Interviewer: The target is a glutamine amidotransferase domain-containing protein from Actinomycetaceae.

Target sequence: MITTRTEPAILTSEVEMLRKLSGLDSNQLVWHRLEQSPLPPLNLDEWAGVILCGSPFDSLSPIEKKSHVQLRVEAELQDLMDQLVAKDFPFLGICYGVGTLLGHQGGKISEKYGESISAPVIELTQEGREDPITRGIPNTFRAYVGHKEACEQLPESATLLARGEACPIQLFKVKQNMYGTQFHPELDWLALKLRIIGYAASGYYQPDDQQRIIDQCIDVDVAPAHKIISNFVDMYAR

Starting minibinder sequence: MRTVKIKAKNWREFYLKVKRLAEEIRREGLEDEVFLVEFNFKGGIYTLPFTYDELLEFVEYYENEEEPGFADN

Predicted starting complex, target first:
């Protein structure tokens, strides 16, 4: 798993949720903090797959406003996508990872379909219902979202697997083994609250939205969305 | 439902105060209450509801960053 967050509690929550939902221990789910150090050379024969987690980075920011860390991370992720796409290597991009994969594939990434923190209804397409990544997920379910950037137009290499009303592209794959999800399959209610605290402290959202977010999210069953993680692992990590 | 005010300048200070709160809740037998935690980071005031089990899970998350296998990057 690859992460780019710096806030300790948010970062720890992210790693612990992925370990819990995957059933993998620290030897099986190797954690790399890409904001701290470059990704070591990968021999893909030694790995079952790659999970790219969400990020505070805004990929659409002007280049002169991007930190040297952000510029290095973006360059390394481009090189990683070159390697993974060439081999159709198992990949799951969560939120930020959507823009990483689809931007690489010629998809249009914009702010047109941004979503405030909420728990919208997600609907599987016919292709989504038939895909093993959605095993045991009902045709409609709710999931936590919160992002400024989203795919506006899928590239020809991608298949749409799930949609939402405010954000049309919620789950997709490139080729056969490379998935992206705009909704967060890795969050429970506590993990979402930690993100709210971190986002509020950074100025990501306004404090007057708190009651709306609580009303929309507190009693939502997001367990169906968690199956994206366990299904990805069951498919590829034998 | 009870309101608890936590003023903290960073995540470590917030964690230490949440840990102390969880110990006090257990000591006073309030584990079944929902707590409105009012917190203040960098001058912003934010309020979110937490159960006792959620406070314990947050403490565990913060402490687990030092578990074996996290340092292998």
């Amino acid at each position: 798993m690859i992460t780019t967050r710096t806030e300790p509690a948010i970062l720890t929550s992210e790693v612990e949720m992925l370990r819990k939902l995957s059933g993998l221990d620290s030897n099986q789910l190797v954690w790399h903090r890409l904001e701290q150090s470059p990704l070591p050379p990968l021999n893909l024969d030694e790995w079952a797959g790659v999970i790219l987690c969400g990020s505070p980075f805004d990929s659409l920011s002007p280049i002169e406003k991007k930190s040297h860390v952000q510029l290095r991370v973006e360059a390394e992720l481009q090189d990683l996508m070159d390697q993974l796409v060439a081999k159709d290597f198992p990949f799951l991009g969560i939120c930020y990872g959507v823009g990483t994969l689809l931007g690489h594939q010629g998809g249009k990434i914009s702010e047109k379909y941004g979503e405030s923190i909420s728990a919208p209804v997600i609907e599987l397409t016919q292709e989504g219902r038939e895909d093993p990544i959605t095993r045991g997920i009902p045709n409609t379910f709710r999931a936590y979202v919160g992002h400024k950037e989203a795919c506006e137009q899928l590239p020809e290499s991608a298949t749409l697997l799930a949609r939402g009303e405010a954000c049309p592209i919620q789950l997709f794959k490139v080729k056969q083994n490379m998935y992206g999800t705009q909704f967060h399959p890795e969050l429970d209610w506590l993990a979402l609250k930690l993100r709210i605290i971190g986002y509020a402290a950074s100025g990501y959202y306004q404090p007057d939205d708190q009651q709306r977010i609580i009303d929309q999210c507190i009693d939502v069953d997001v367990a169906p969305a968690h199956k994206i993680i366990s299904n990805f692992v069951d498919m590829y990590a034998r | 439902m009870r309101t608890v005010k936590i003023k903290a300048k960073n995540w470590r200070e917030f964690y230490l105060k949440v840990k102390r709160l969880a110990e006090e809740i257990r000591r006073e037998g309030l584990e079944d209450e929902v707590f409105l935690v009012e917190f203040n980071f960098k001058g912003g005031i934010y309020t979110l509801p937490f159960t006792y089990d959620e406070l314990l899970e947050f403490v565990e998350y913060y402490e687990n960053e030092e578990e074996p296998g996290f340092a292998d990057n």

Designer: All structures and binding effects here are computed predictions, not measurements.

Interviewer: What does F70Y do? The binder's F70 sits in a loop, with no steady target contact.

Designer: It is predicted to be neutral, so the starting design remains the current lead. The pose shifts and binder Y61 reaches target T12, but Y70 finds no lasting partner.

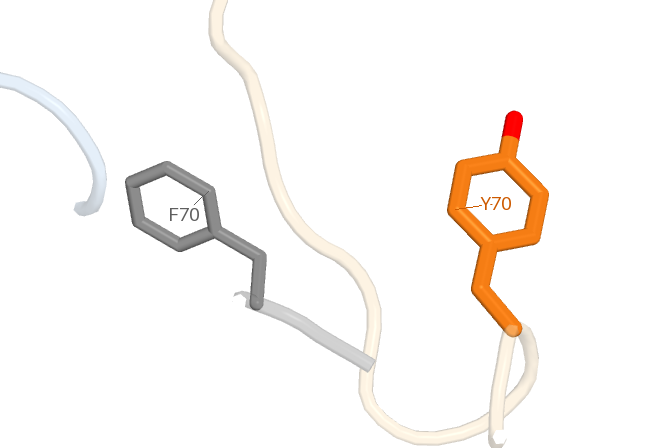
F70Y, with the old binder overlaid on the new pose, the old side chain gray and the new one orange; target residues, otherwise blue, are too distant to appear. Only one of the repeated predictions is pictured each time, with dashes for its possible hydrogen bonds; the text follows the consensus of the predictions, so the two can differ.

Interviewer: In the binder's second strand, F41 rests against target I197 and A201. What about F41V?

Designer: Predicted affinity holds level, and F41 stays. Valine meets target A200 in a shifted pose, while binder I45 gains a backbone hydrogen bond to target Q210. Such adjustments may offset losing the ring.

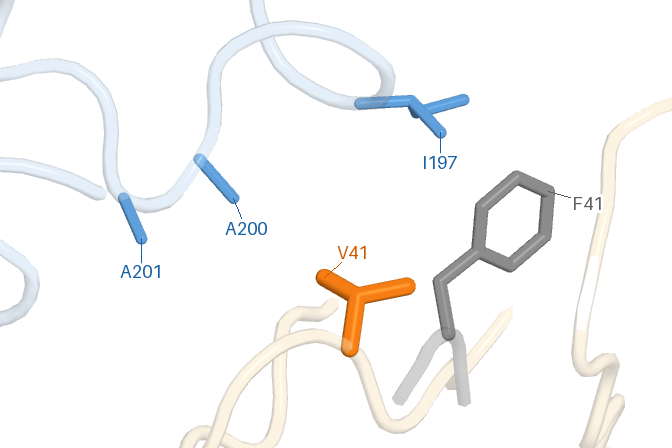
F41V beside target I197, A200 and A201.

Interviewer: And F50L, in the third strand, where the ring touches target L190 and K193?

Designer: That is predicted to weaken binding, so it is dropped. Leucine keeps K193 but trades L190 for target I197, and surrounding contacts rearrange as the pose moves. The larger ring probably fills this spot better.

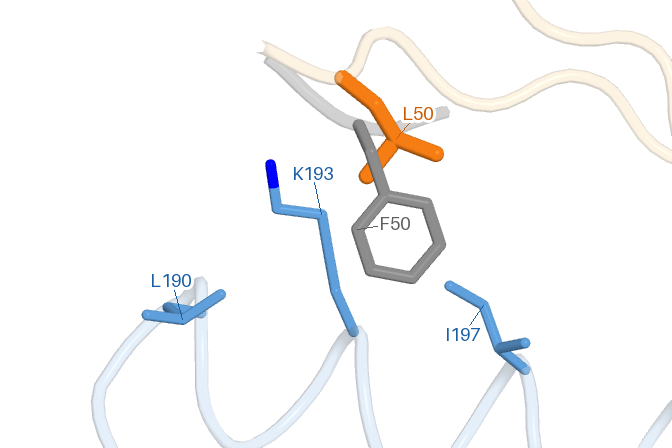
F50L with target L190, K193 and I197.

Interviewer: Binder P68 is a loop residue without a stable contact. How does P68Q fare?

Designer: The predicted effect is neutral, and proline stays. With the pose shifted, glutamine only grazes target E16, R19 and W31, apparently too lightly to matter.

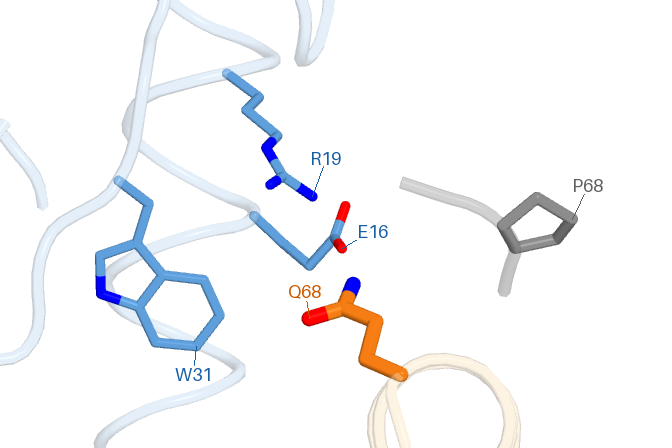
P68Q near target E16, R19 and W31, with the old binder overlaid on the new pose.

Interviewer: N73, at the binder's tail end, also lacks a regular partner. What happens with N73Y?

Designer: Predicted affinity is about the same, so the current lead stands. The pose moves, but tyrosine merely brushes target Q28, probably burying little of its ring.

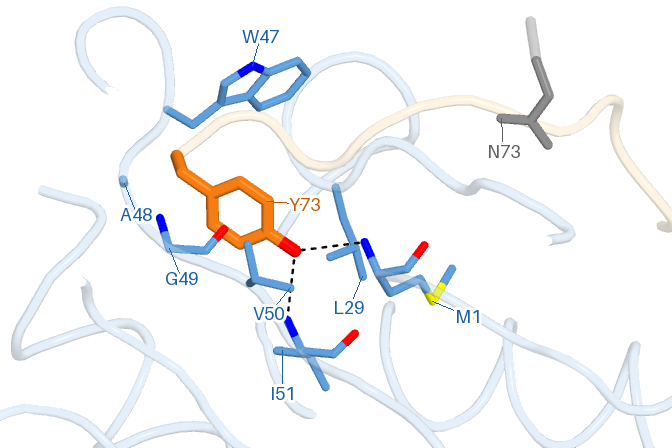
N73Y with target residues including M1, L29 and W47, the old binder overlaid on the new pose.

Interviewer: In the binder's second helix, E54 forms a salt bridge with target K193. What does E54M do?

Designer: Predicted affinity falls sharply, and E54 stays. This design cannot be placed reliably on the target, so its contacts are unknown. Methionine has no charge to pair with lysine, which is a plausible cause.

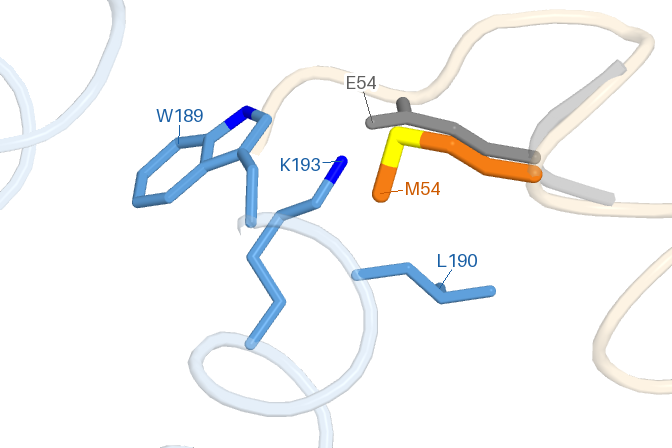
E54M overlaid on the earlier design's pose, with target W189, L190 and K193.

Interviewer: Y46, in the binder's third strand, touches target A200 and Q210. What about Y46F?

Designer: It is predicted to strengthen binding and becomes the current lead. In a shifted pose, phenylalanine lies against target I196, Y205 and Q210. Shedding the hydroxyl may suit these largely nonpolar surroundings.

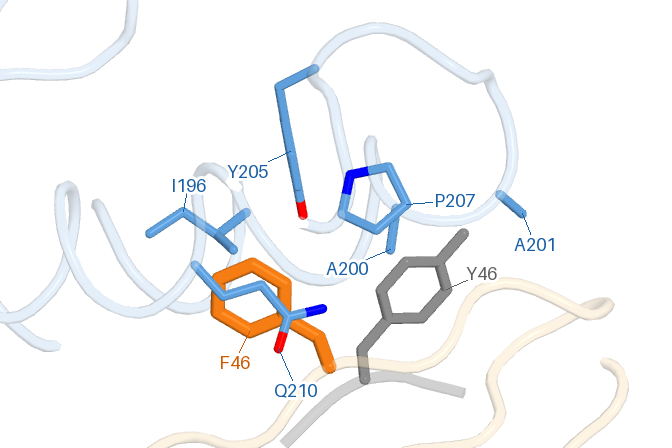
Y46F among target residues including I196, A200, Y205 and Q210.

Interviewer: W11, in the binder's first helix, contacts target P8, A9, I10, I197 and G198. How does W11R compare?

Designer: The change is predicted to be strongly deleterious and is discarded. Arginine forms a salt bridge with target E7 and touches A201, but the pose shifts and tryptophan's contacts are lost. A charge pair apparently cannot replace a broad ring spanning two nonpolar stretches of the target.

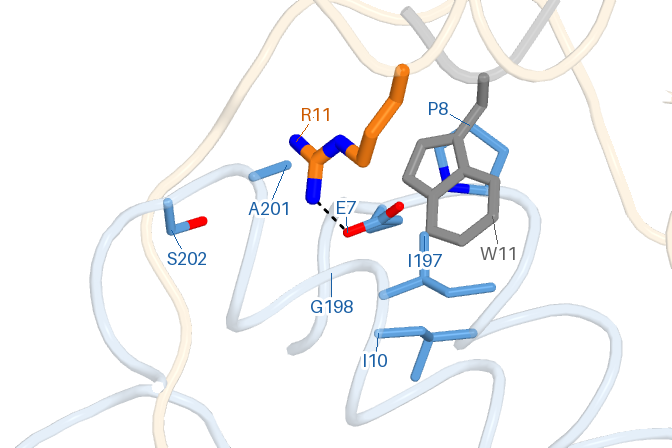
W11R with target residues including E7, P8, I10, I197 and A201.

Interviewer: What about E54Q, at the binder's salt bridge to target K193?

Designer: Predicted affinity falls, so glutamate remains. Glutamine hydrogen-bonds to K193 and touches target L190. Since it has nearly glutamate's shape, the loss suggests that the charge itself matters.

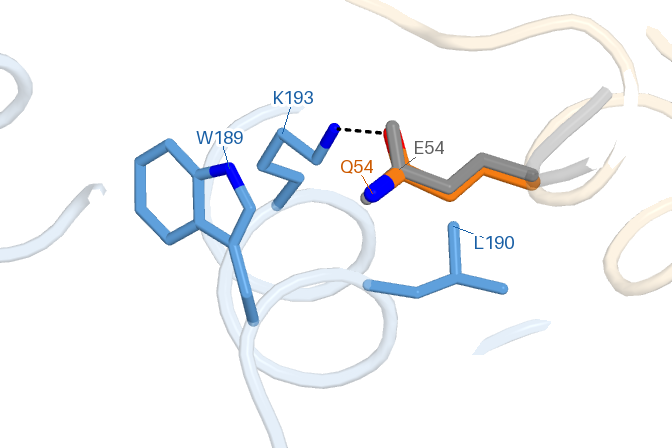
E54Q beside target W189, L190 and K193.

Interviewer: E65, in the binder's second helix, only skims target T12. What does E65Y bring?

Designer: Predicted affinity rises, and E65Y joins Y46F in the current lead. Tyrosine settles against target P8, as does binder Y62, while binder Y61 gains a backbone hydrogen bond to T12. Aromatic rings sit well on proline, which may outweigh binder W11 losing touch with target I197.

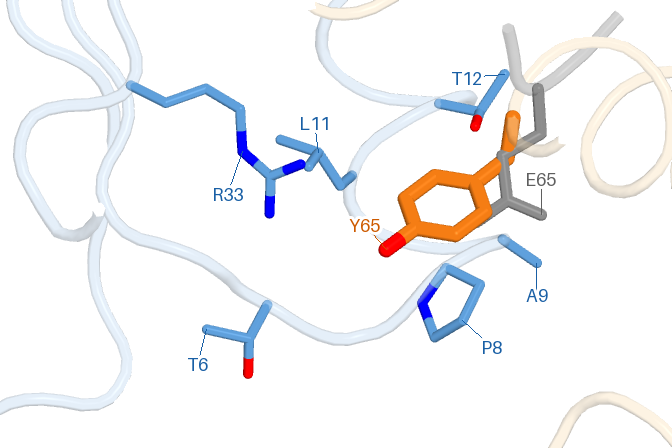
E65Y with target residues including P8, T12 and R33.

Interviewer: Binder F70 now lies against target T12 and W31. What does F70Y do here?

Designer: It makes no clear difference to predicted binding and is not kept. Y70 holds no steady contact, so its hydroxyl seems to have nothing to offer in this design.

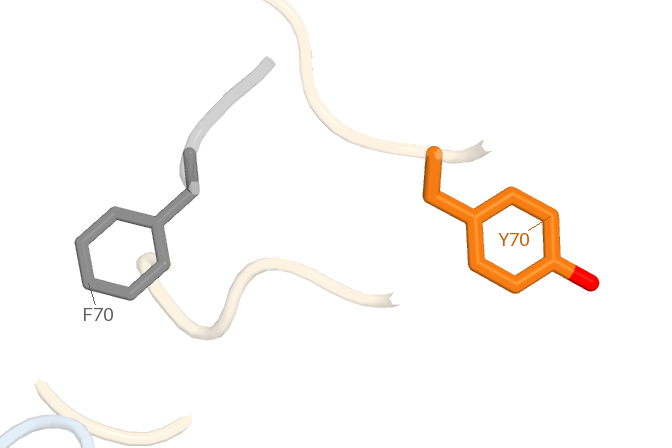
F70Y with the old binder overlaid on the new pose and no target residue near enough to draw.

Interviewer: And F50D, replacing the binder ring that meets target L190 and K193?

Designer: It is predicted to be deleterious, so F50 stays. Aspartate makes a salt bridge with K193 but gives up L190, and binder T47 loses its backbone hydrogen bond to target Q210. As with leucine, the missing cover over L190 may be the cost.

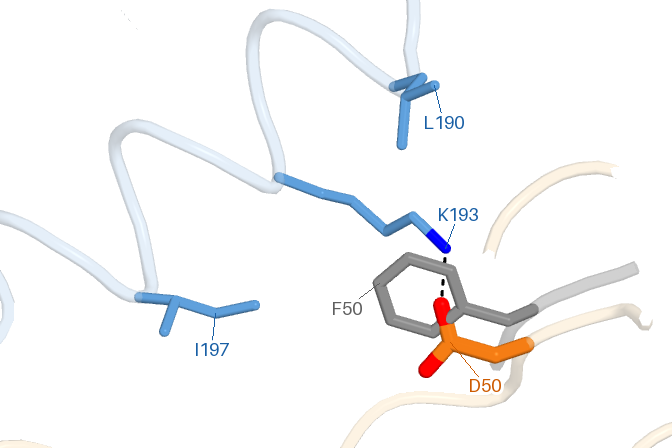
F50D with target L190, K193 and I197.

Interviewer: Binder F46 currently touches target A200, Y205 and Q210. How does F46L fare?

Designer: Binding is predicted to weaken, and the current lead keeps F46. Leucine retains those neighbours and adds target I196 and I197, while binder W11 trades target G198 for I197. The contacts do not readily explain the decline.

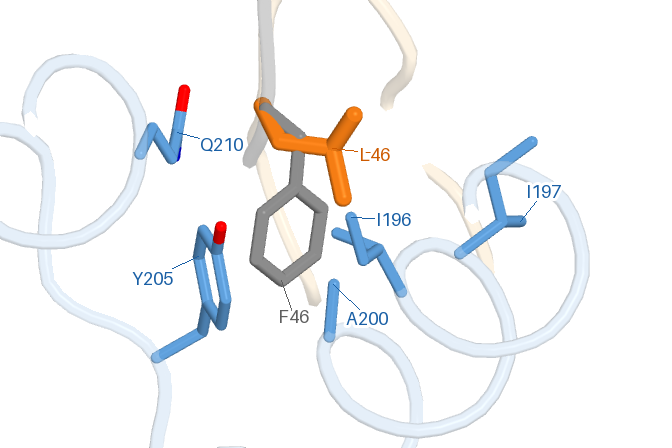
F46L among target I196, I197, A200, Y205 and Q210.

Interviewer: N64, in the binder's second helix, makes glancing contact with target T12 and E16. What about N64R?

Designer: This change is predicted to be beneficial and enters the current lead. Arginine lies along T12 and forms a salt bridge with E16, probably helped by both its reach and its charge. Binder A71 also gains a backbone hydrogen bond to target R33.

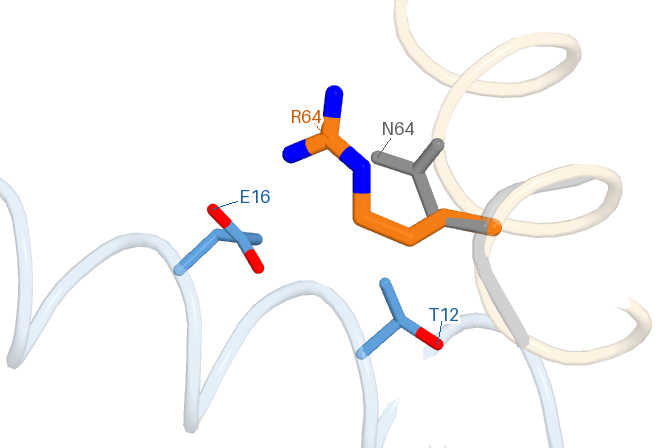
N64R beside target T12 and E16.

Interviewer: With R64 in place, binder F70 still touches target T12 and W31. What does F70Y do in this setting?

Designer: Predicted affinity rises, making this design the current lead. Y70 keeps both contacts and hydrogen-bonds to target E16. Binder Y65 and N73 gain hydrogen bonds to target R33 and S37, respectively. Only N64R separates this from the previous F70Y design, so arginine may position E16 or the binder's loop for the hydroxyl.

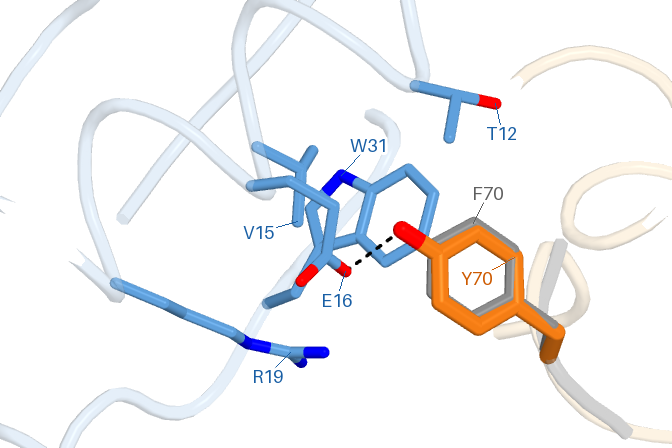
F70Y with target T12, V15, E16, R19 and W31.

Interviewer: Binder F46 now sits against target I196, Y205, Q210 and I214. What happens with F46A?

Designer: The change is predicted to be neutral and is not carried forward. Alanine touches only target I197, so the ring seems dispensable here. Why alanine is tolerated when leucine, in an earlier design, is not remains unclear from the contacts.

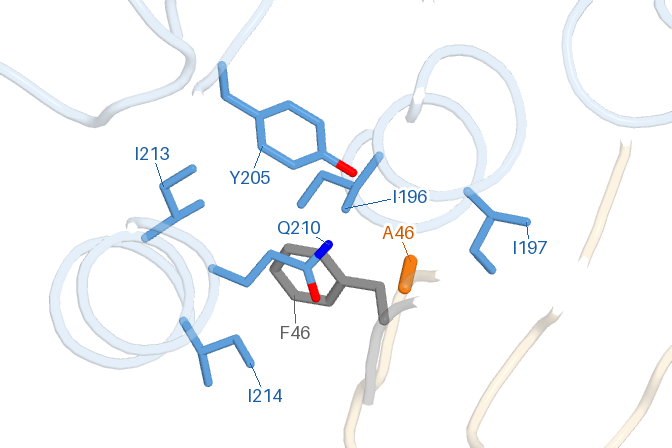
F46A among target residues including I196, I197, Y205 and Q210.

Interviewer: Binder E54 touches target L190 and pairs with K193. What does E54W do?

Designer: It is predicted to weaken binding greatly, so E54 stays. Tryptophan contacts target W189, L190 and K193, but the salt bridge is gone, and binder F50 and L48 lose target L190 and I197, respectively. The lost charge probably matters, with bulk perhaps adding to the damage.

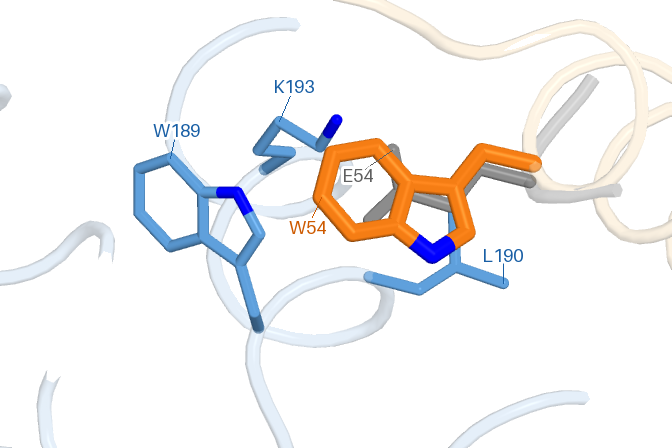
E54W beside target W189, L190 and K193.

Interviewer: Which design comes out best overall?

Designer: Y46F+N64R+E65Y+F70Y. Its predicted affinity is far above that of the start, and its interface is modelled with confidence.

Its sequence: MRTVKIKAKNWREFYLKVKRLAEEIRREGLEDEVFLVEFNFKGGIFTLPFTYDELLEFVEYYERYEEPGYADN

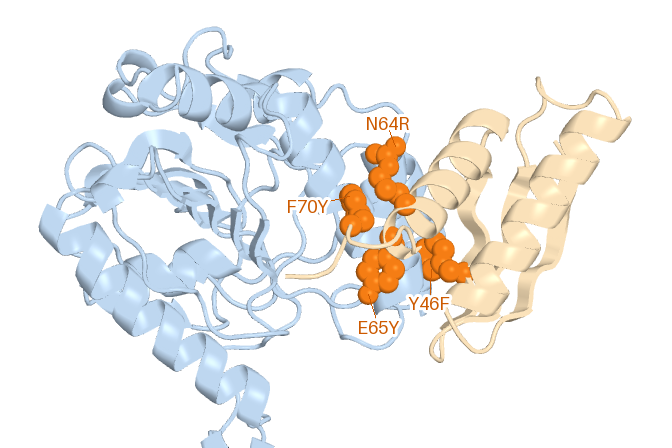
The whole final complex, with the target pale blue, the binder pale orange and side chains that differ from the start as orange spheres.

Interviewer: What does this target want from a binder?

Designer: The predictions favor a nonpolar core with well-placed charges beside it. Binder W11 covers target P8, A9 and I10, and binder F50 covers target L190 and K193; both seem to need their rings. Binder F14, F39, F41 and L48 gather around target I197, while the backbones of binder T47 and P49 hydrogen-bond to target Q210 and K193. Binder position 54 favors glutamate opposite that lysine.

Around target P8, T12 and E16, the predictions favor binder Y65 against the proline, R64 pairing with the glutamate, and Y70 once R64 is present. Binder position 46 does well with phenylalanine or alanine, and position 41 tolerates valine in the starting design.

They argue against uncharged replacements for binder E54, especially hydrophobic ones, against leucine at 46 or 50, and against trading the rings at 11 or 50 for charges, even when a new salt bridge forms. Loop changes that only brush the target bring no predicted gain.